# Interface variants of a minibinder against a DUF6817 domain-containing protein

Target sequence: MLETDMRFEALEALGAGEFDHLNGSLISHLTGTFKMLKTWDAADYVCDAGLFHAAYGTAGFDDKMVSLSQRAKIAEVIGKEAEVLVYLYCSCDRDYVFDRTIGKAPIAFKDRFTNECFVLDEKQARDFCELTLANEFELFLTSDAFVAKYGAELYDLFENIQHYLTDTGVKAYQAFYAKAPELTQ

Starting binder sequence: SEAAQKARIAQGRMFIQAAKAAKGDPEDQAIALGITFFMLLGNPNFPEEDLDNLQSVVNDIEEDIKGDNSFDVRLLKAMVKTLKKLIKEIKAER

Predicted complex (target, then binder):
């Protein structure tokens, strides 16, 4: 865990037993994603989207925090640009996008809330892929089981989307896999 | 569910204290308030005592960052402004 663990230590001192019952791992993950993007010098709106990236829930995951009717209030806090990215990320039909198209340029996308299909423009693709890398890589740093299960599959994904990623993001995942060459076979 | 709602309230309470504890660290304060904002948004049953505690923490933070226009406090300023408005709206509806 990154420096955010010091924050959770203070929370444990104030009410540790209740923290374990509150999906603390999700909040730690959101915080870690935000701080990781900051470390990679991502644009501020991408970093803010990292903290809020599960706001409307993600496909196949019980992480929804607010309803889609609250989009305007989220945008008031983080700005329209960050909220649009949060929506894009939450709306991803992961089976459609990750199983079929993300390894190809351009990326065909399906919005699971509306069932609309479209092609990501360059900015959307860069922002979506940068956020995807931060999200998945934060899980790599916190779960050996996740690495064991998905590490090889995600290596192929990261290689296929590398041209959308920042230099710092590319260096980060390449350094990880350099220490685990069996996952690149 | 009623159990999930109670858990979100308890979590919000804990992050109100985290925001207070993170004084001097605007990034960590913004994170803690962001999580509190999630727990408060759309939750009409958030306890009055916890709303009062949140209002106090938010007011203290607002005073601390008064006049600071750096990027370091940008998100924190937005959180403070939004939370003050939201607390007022929730109390007015009760």

The target is a DUF6817 domain-containing protein from Gammaproteobacteria, and the binder is a 94-residue helical miniprotein. Binder helix 1 lies against target Leu11, Phe19 and Leu22. Helix 2 crosses a largely hydrophobic surface that includes target Ile27, Phe34, Phe52 and Met65. Helix 4 covers target Val77 and reaches the charged Asp48, Lys73 and Glu76.

All structures, and all effects on binding, are computed rather than measured. Each design is made from the best one so far, called the template, and every edit is in the binder.

## 1. Arg74Gln and Glu89Gln

On helix 4, Arg74 and Glu89 form salt bridges with target Asp48 and Lys73, respectively. Carrying glutamine at both positions, the binder is predicted to be weaker than the template. No reliable pose emerges. Lost charge pairing is a plausible cause, although the edits cannot be separated.

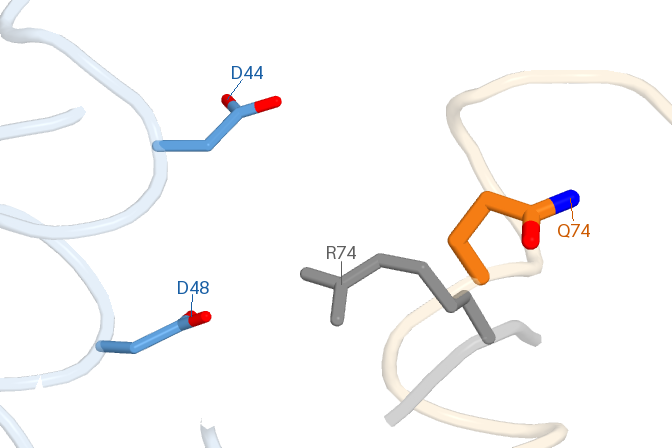
Arg74Gln near target Asp44 and Asp48, with the old side chain gray, the new one orange and target residues blue. Only one of the repeated predictions is pictured each time, with dashes for its possible hydrogen bonds; the description keeps to bonds found in a majority of the models.

## 2. Leu41Arg

Leu41, on helix 2, rests against target Val66, Gln70 and Lys73. With arginine here, predicted affinity is lowered relative to the template. The complex is not modelled with confidence, but a positive charge likely suits neither the nonpolar valine nor the nearby lysine.

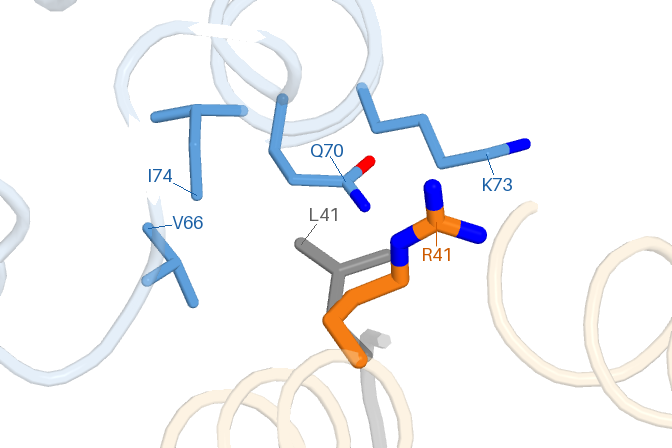
Leu41Arg laid onto the template's pose, with target Val66, Gln70, Lys73 and Ile74.

## 3. Gly42Tyr

Gly42, on helix 2, has no persistent contact with the target. When it becomes tyrosine, predicted binding deteriorates. The variant's placement is uncertain; a large ring may be hard to accommodate beside the target loop around Met65.

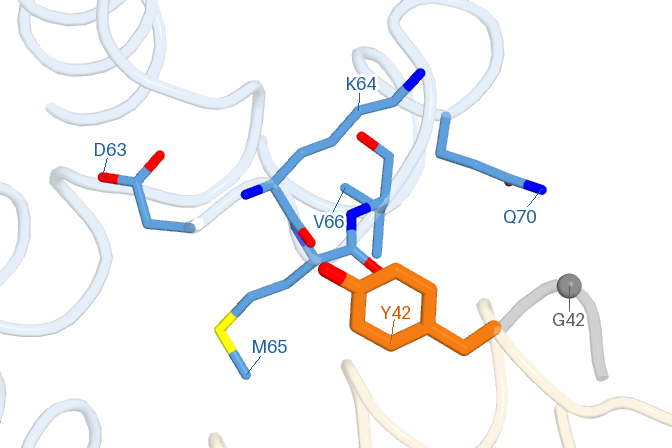
Gly42Tyr laid onto the template's pose, beside target Asp63 through Val66 and Gln70.

## 4. Met79Leu

Met79, on helix 4, contacts target Val77. The Met79Leu variant is predicted to bind better, and it becomes the template. Leucine keeps the same partner, while binder Gln11 gains a hydrogen bond to target Asn23 and binder Met14 reaches target Gly15. The branched, less flexible side chain may seat the binder more favorably.

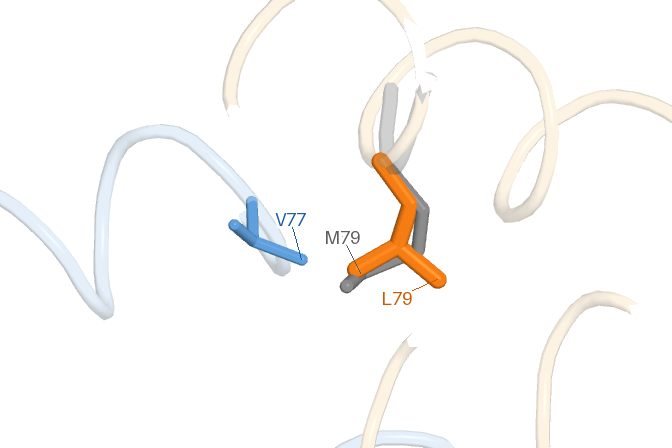
Met79Leu beside target Val77.

## 5. Thr82Ala

Thr82, a turn further along helix 4, also lies against target Val77. Computationally, the alanine variant binds comparably to the template, which is retained. Ala82 only grazes the valine and the binder shifts, parting its Phe37 from target Phe52 and Ile74. The threonine appears to contribute little overall.

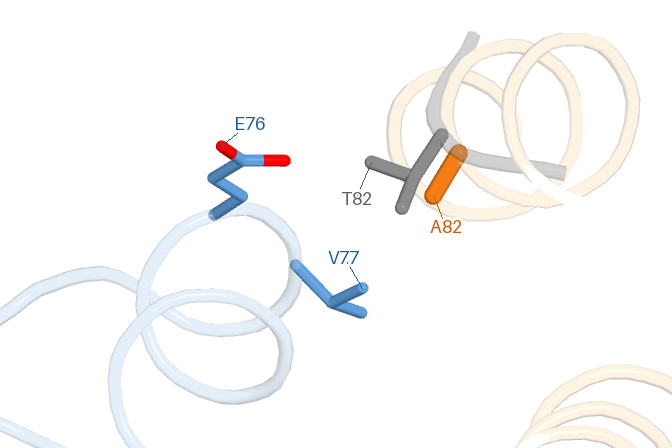
Thr82Ala with target Glu76 and Val77.

## 6. Ile35Arg and Phe37Asp

On helix 2, Ile35 meets target Ile27, and Phe37 sits among target Phe52, Lys73, Ile74 and Val77. Incorporating both edits is expected to reduce affinity sharply. No dependable pose is found. Burying charges against a mostly nonpolar surface is probably costly, though either edit could dominate.

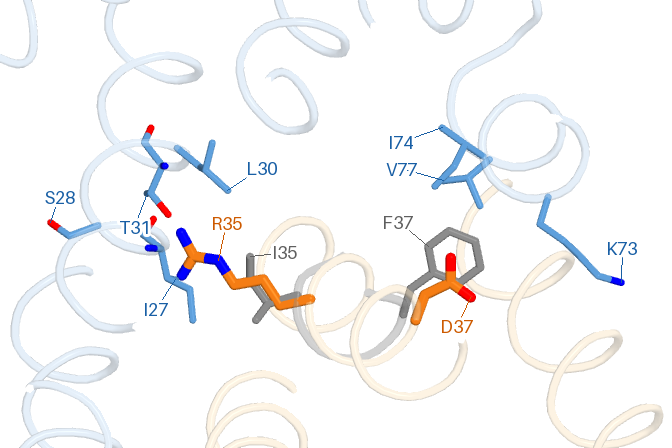
Ile35Arg and Phe37Asp laid onto the template's pose, with target residues including Ile27, Thr31, Lys73, Ile74 and Val77.

## 7. Phe37Val and Arg74Glu

This design shortens Phe37, which spans target Phe52, Lys73, Ile74 and Val77, and reverses the charge of Arg74, the partner of target Asp48. The result is modelled as a weaker binder than the template. Val37 reaches only target Val77, and Glu74 lies near the likewise negative target Asp44. Reduced packing and repulsion may both contribute.

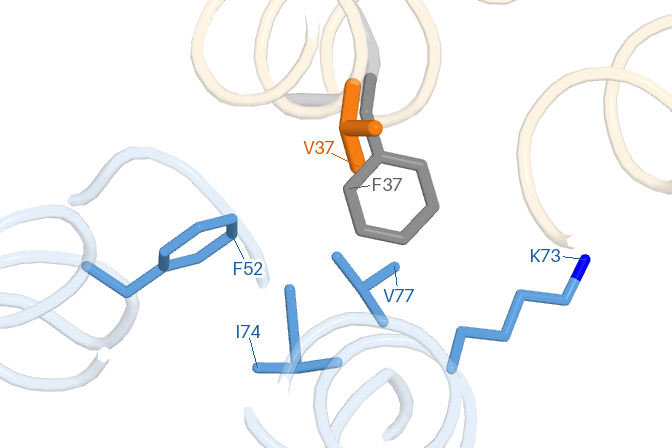
Phe37Val with target Phe52, Lys73, Ile74 and Val77.

## 8. Met14Ile and Leu75Tyr

Met14, on helix 1, contacts target Gly15 and Phe19; Leu75, on helix 4, brushes target Asp48, Leu51, Val77 and Ile78. With isoleucine and tyrosine in their places, computed affinity is greatly lowered. The new contacts cannot be assigned reliably. Isoleucine may lack methionine's reach, tyrosine may crowd its site, or both.

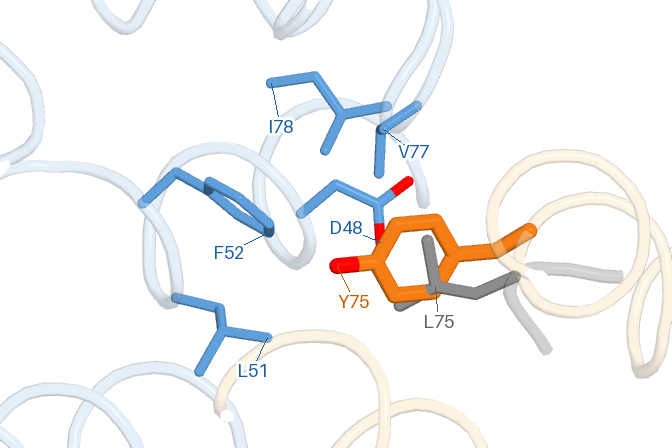
Leu75Tyr with target Asp48, Leu51, Phe52, Val77 and Ile78.

## 9. Arg8Met and Glu27Val

Arg8, on helix 1, hydrogen-bonds to the backbone of target Met65, and Glu27, on helix 2, leans on target Phe34. With both edits, predicted binding holds steady, and the template stays. Met8 makes no lasting contact, while Val27 still meets target Phe34. The pose shifts, and contacts gained elsewhere may offset those lost.

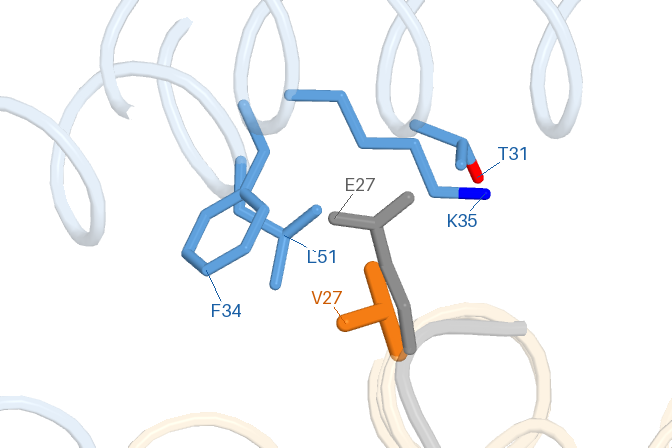
Glu27Val with target Thr31, Phe34, Lys35 and Leu51, the old binder laid onto the new pose.

## 10. Asp28Glu and Thr82Trp

Asp28, on helix 2, pairs with target Arg7 and Lys35, while Thr82 touches target Val77. The double variant is predicted to bind worse. Glu28 keeps only the bridge to target Lys35. Trp82 covers target Glu76 and Val77 and bonds to the glutamate's backbone, but binder Arg8 and Gln11 lose hydrogen bonds to target Met65 and Asn23. These losses may outweigh the added packing.

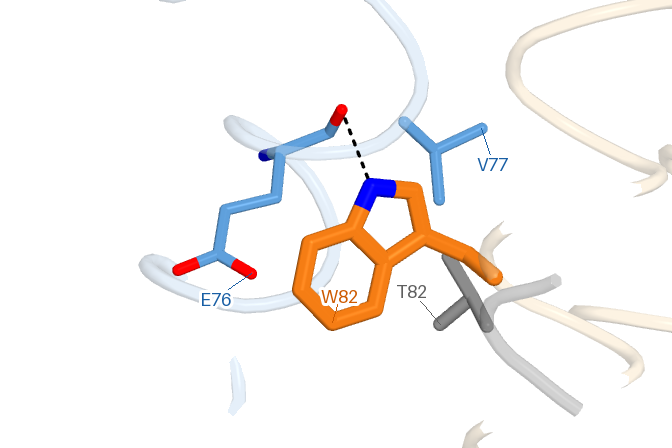
Thr82Trp with target Glu76 and Val77.

## 11. Glu89Tyr

Glu89, near the end of helix 4, forms a salt bridge with target Lys73. Computationally, the tyrosine variant compares unfavorably with the template. Tyr89 finds no stable partner, and the bridge from binder Lys85 to target Glu76 also disappears. An acid here likely helps hold this end of the helix against the target.

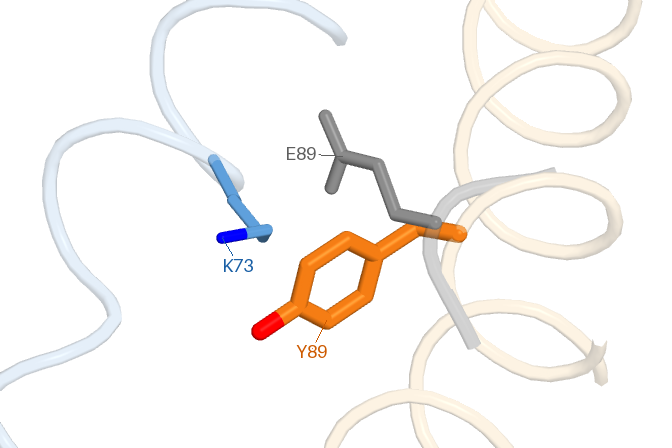
Glu89Tyr beside target Lys73.

## 12. Gln17Phe and Gly34Tyr

Gln17, on helix 1, skims target Leu14, and Gly34, on helix 2, has no regular contact. Introducing both aromatic residues is expected to reduce affinity. Phe17 does not engage, whereas Tyr34 meets target Leu30, Leu51, Phe52 and Met65 and hydrogen-bonds to the Leu51 backbone. The binder moves, and its Arg8 and Met14 lose contacts, suggesting that the added bulk is accommodated at the expense of helix 1.

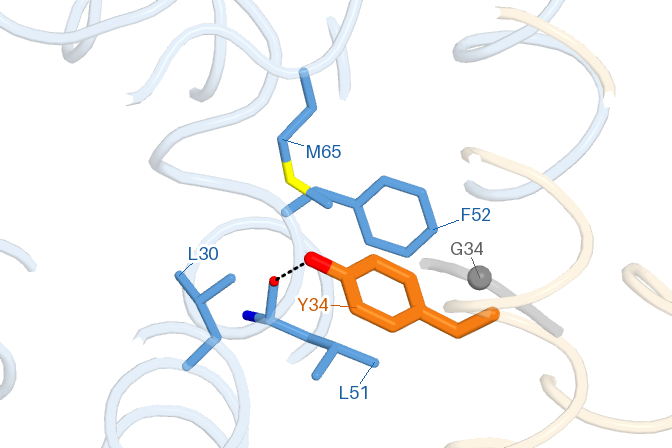
Gly34Tyr with target Leu30, Leu51, Phe52 and Met65.

## 13. Phe37Ile

Here Phe37, which touches target Phe52, Lys73, Ile74 and Val77, is edited alone. Carrying isoleucine, the binder is predicted to be weaker than the template. Ile37 reaches only target Val77, and helix 1 loses contacts too. Hydrophobicity seems insufficient without the reach of the ring.

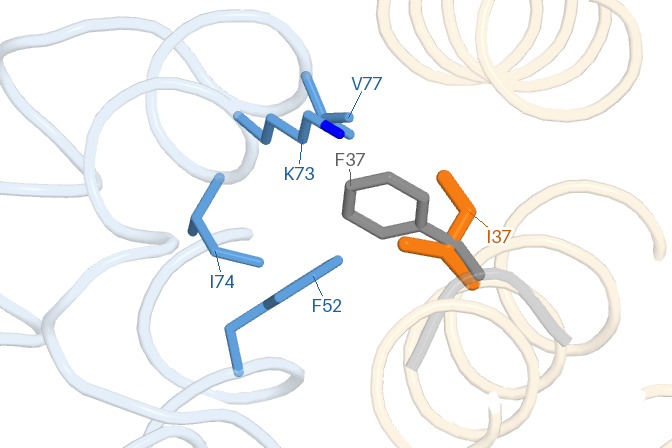
Phe37Ile with target Phe52, Lys73, Ile74 and Val77.

## 14. Phe38Met

Phe38, on helix 2, nestles against target Phe52, Ala55 and Met65. With methionine, predicted affinity is raised substantially, and this design becomes the template. Met38 keeps those partners, while binder Ile31 and Leu41 gain contacts with target Leu51 and Ile74, respectively. Although some helix 1 contacts are lost, the slimmer, flexible side chain may let helix 2 settle more snugly.

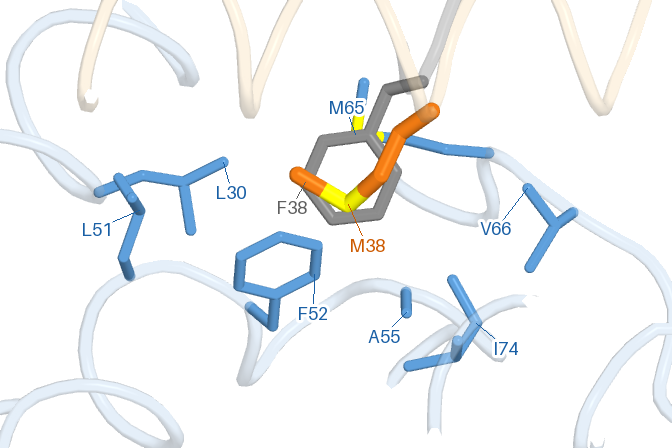
Phe38Met among target residues including Leu51, Phe52, Ala55 and Met65.

## 15. Lys85Gly

Lys85, on helix 4, pairs with target Glu76. With glycine in its place, modelled binding is about unchanged, and the template is kept. The salt bridge is gone and nothing replaces it. It probably adds little, as is common for ion pairs exposed to water.

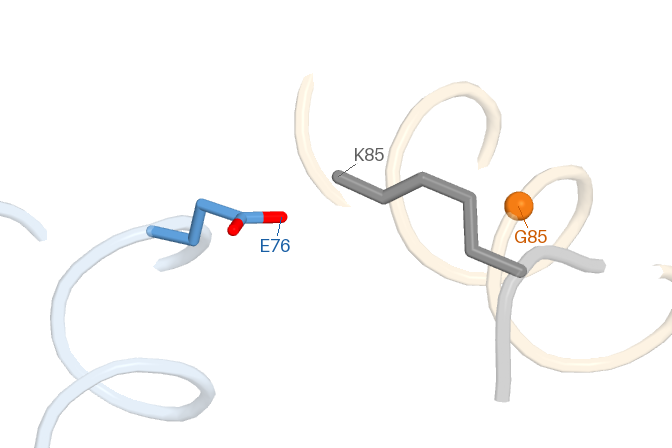
Lys85Gly beside target Glu76.

## 16. Gly42Tyr on the Met38 template

Gly42 now lightly touches target Met65 and Val66. The tyrosine variant is expected to bind worse than the template. Tyr42 lies against target Met65, but binder Leu41 parts from target Ile74, and binder Arg8 loses a hydrogen bond to the backbone of target Lys64. Together with design 3, this suggests little room beside the loop.

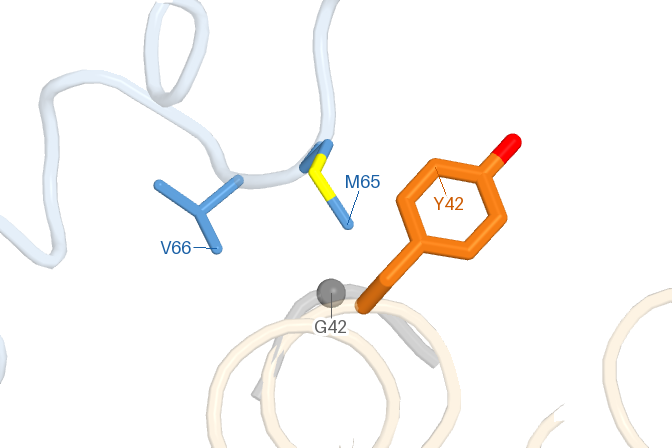
Gly42Tyr with target Met65 and Val66.

## 17. Phe71Lys and Thr82Ala

Phe71, in the loop before helix 4, rests on target Asp44, and Thr82 on target Val77. Computationally, the binder with both edits binds more favorably than the template and replaces it. Lys71 forms a salt bridge with target Asp44, which binder Arg74 now also contacts, while Ala82 scarcely reaches the valine. Since Thr82Ala alone is neutral on an earlier template, the new charge pair is the likelier cause.

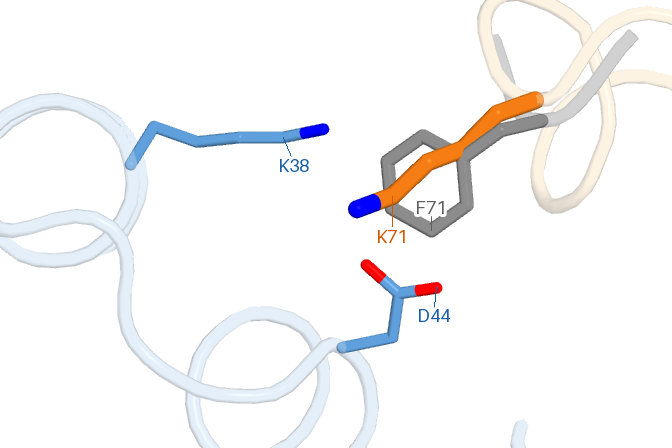
Phe71Lys with target Lys38 and Asp44.

## Final design and target preferences

The best design carries Phe38Met, Phe71Lys, Met79Leu and Thr82Ala. It is predicted to bind far better than the start, through a confidently modelled interface.

Final binder sequence: SEAAQKARIAQGRMFIQAAKAAKGDPEDQAIALGITFMMLLGNPNFPEEDLDNLQSVVNDIEEDIKGDNSKDVRLLKALVKALKKLIKEIKAER

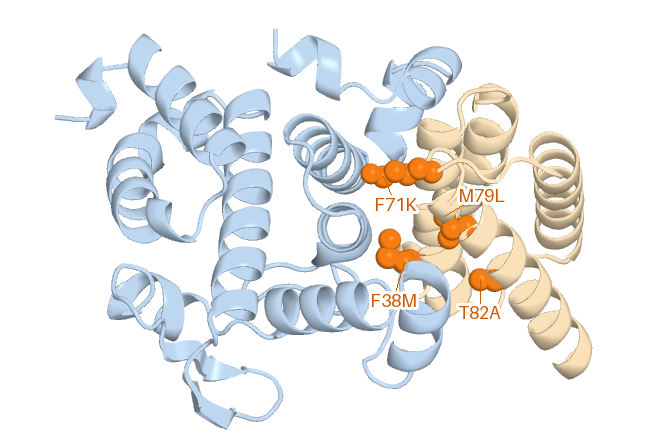
The final complex, with the target pale blue, the binder pale orange and side chains that differ from the start as orange spheres.

The predictions favor a closely fitted hydrophobic face on binder helix 2, made of Ile31, Ile35, Phe37, Met38 and Leu41. Position 37 prefers phenylalanine to a shorter branched residue, whereas position 38 prefers flexible methionine to phenylalanine. Binder Met14, Phe15, Leu75 and Leu79 extend the nonpolar surface, with leucine favored over methionine at 79, and Gln11 bonds to the backbone of target Leu22.

Around this core, the predictions favor complementary charge: binder Lys71 and Arg74 opposite target Asp44 and Asp48, and binder Glu89 opposite target Lys73. Binder positions 8, 27 and 85 tolerate the edits tried, and alanine suffices at 82. The changes to avoid are charges in the hydrophobic face, removal of the charge pairing around positions 74 and 89, and a bulky ring at 42. Designs with large aromatics at 34, 75 or 82 also fare worse in the predictions, although each carries a second edit.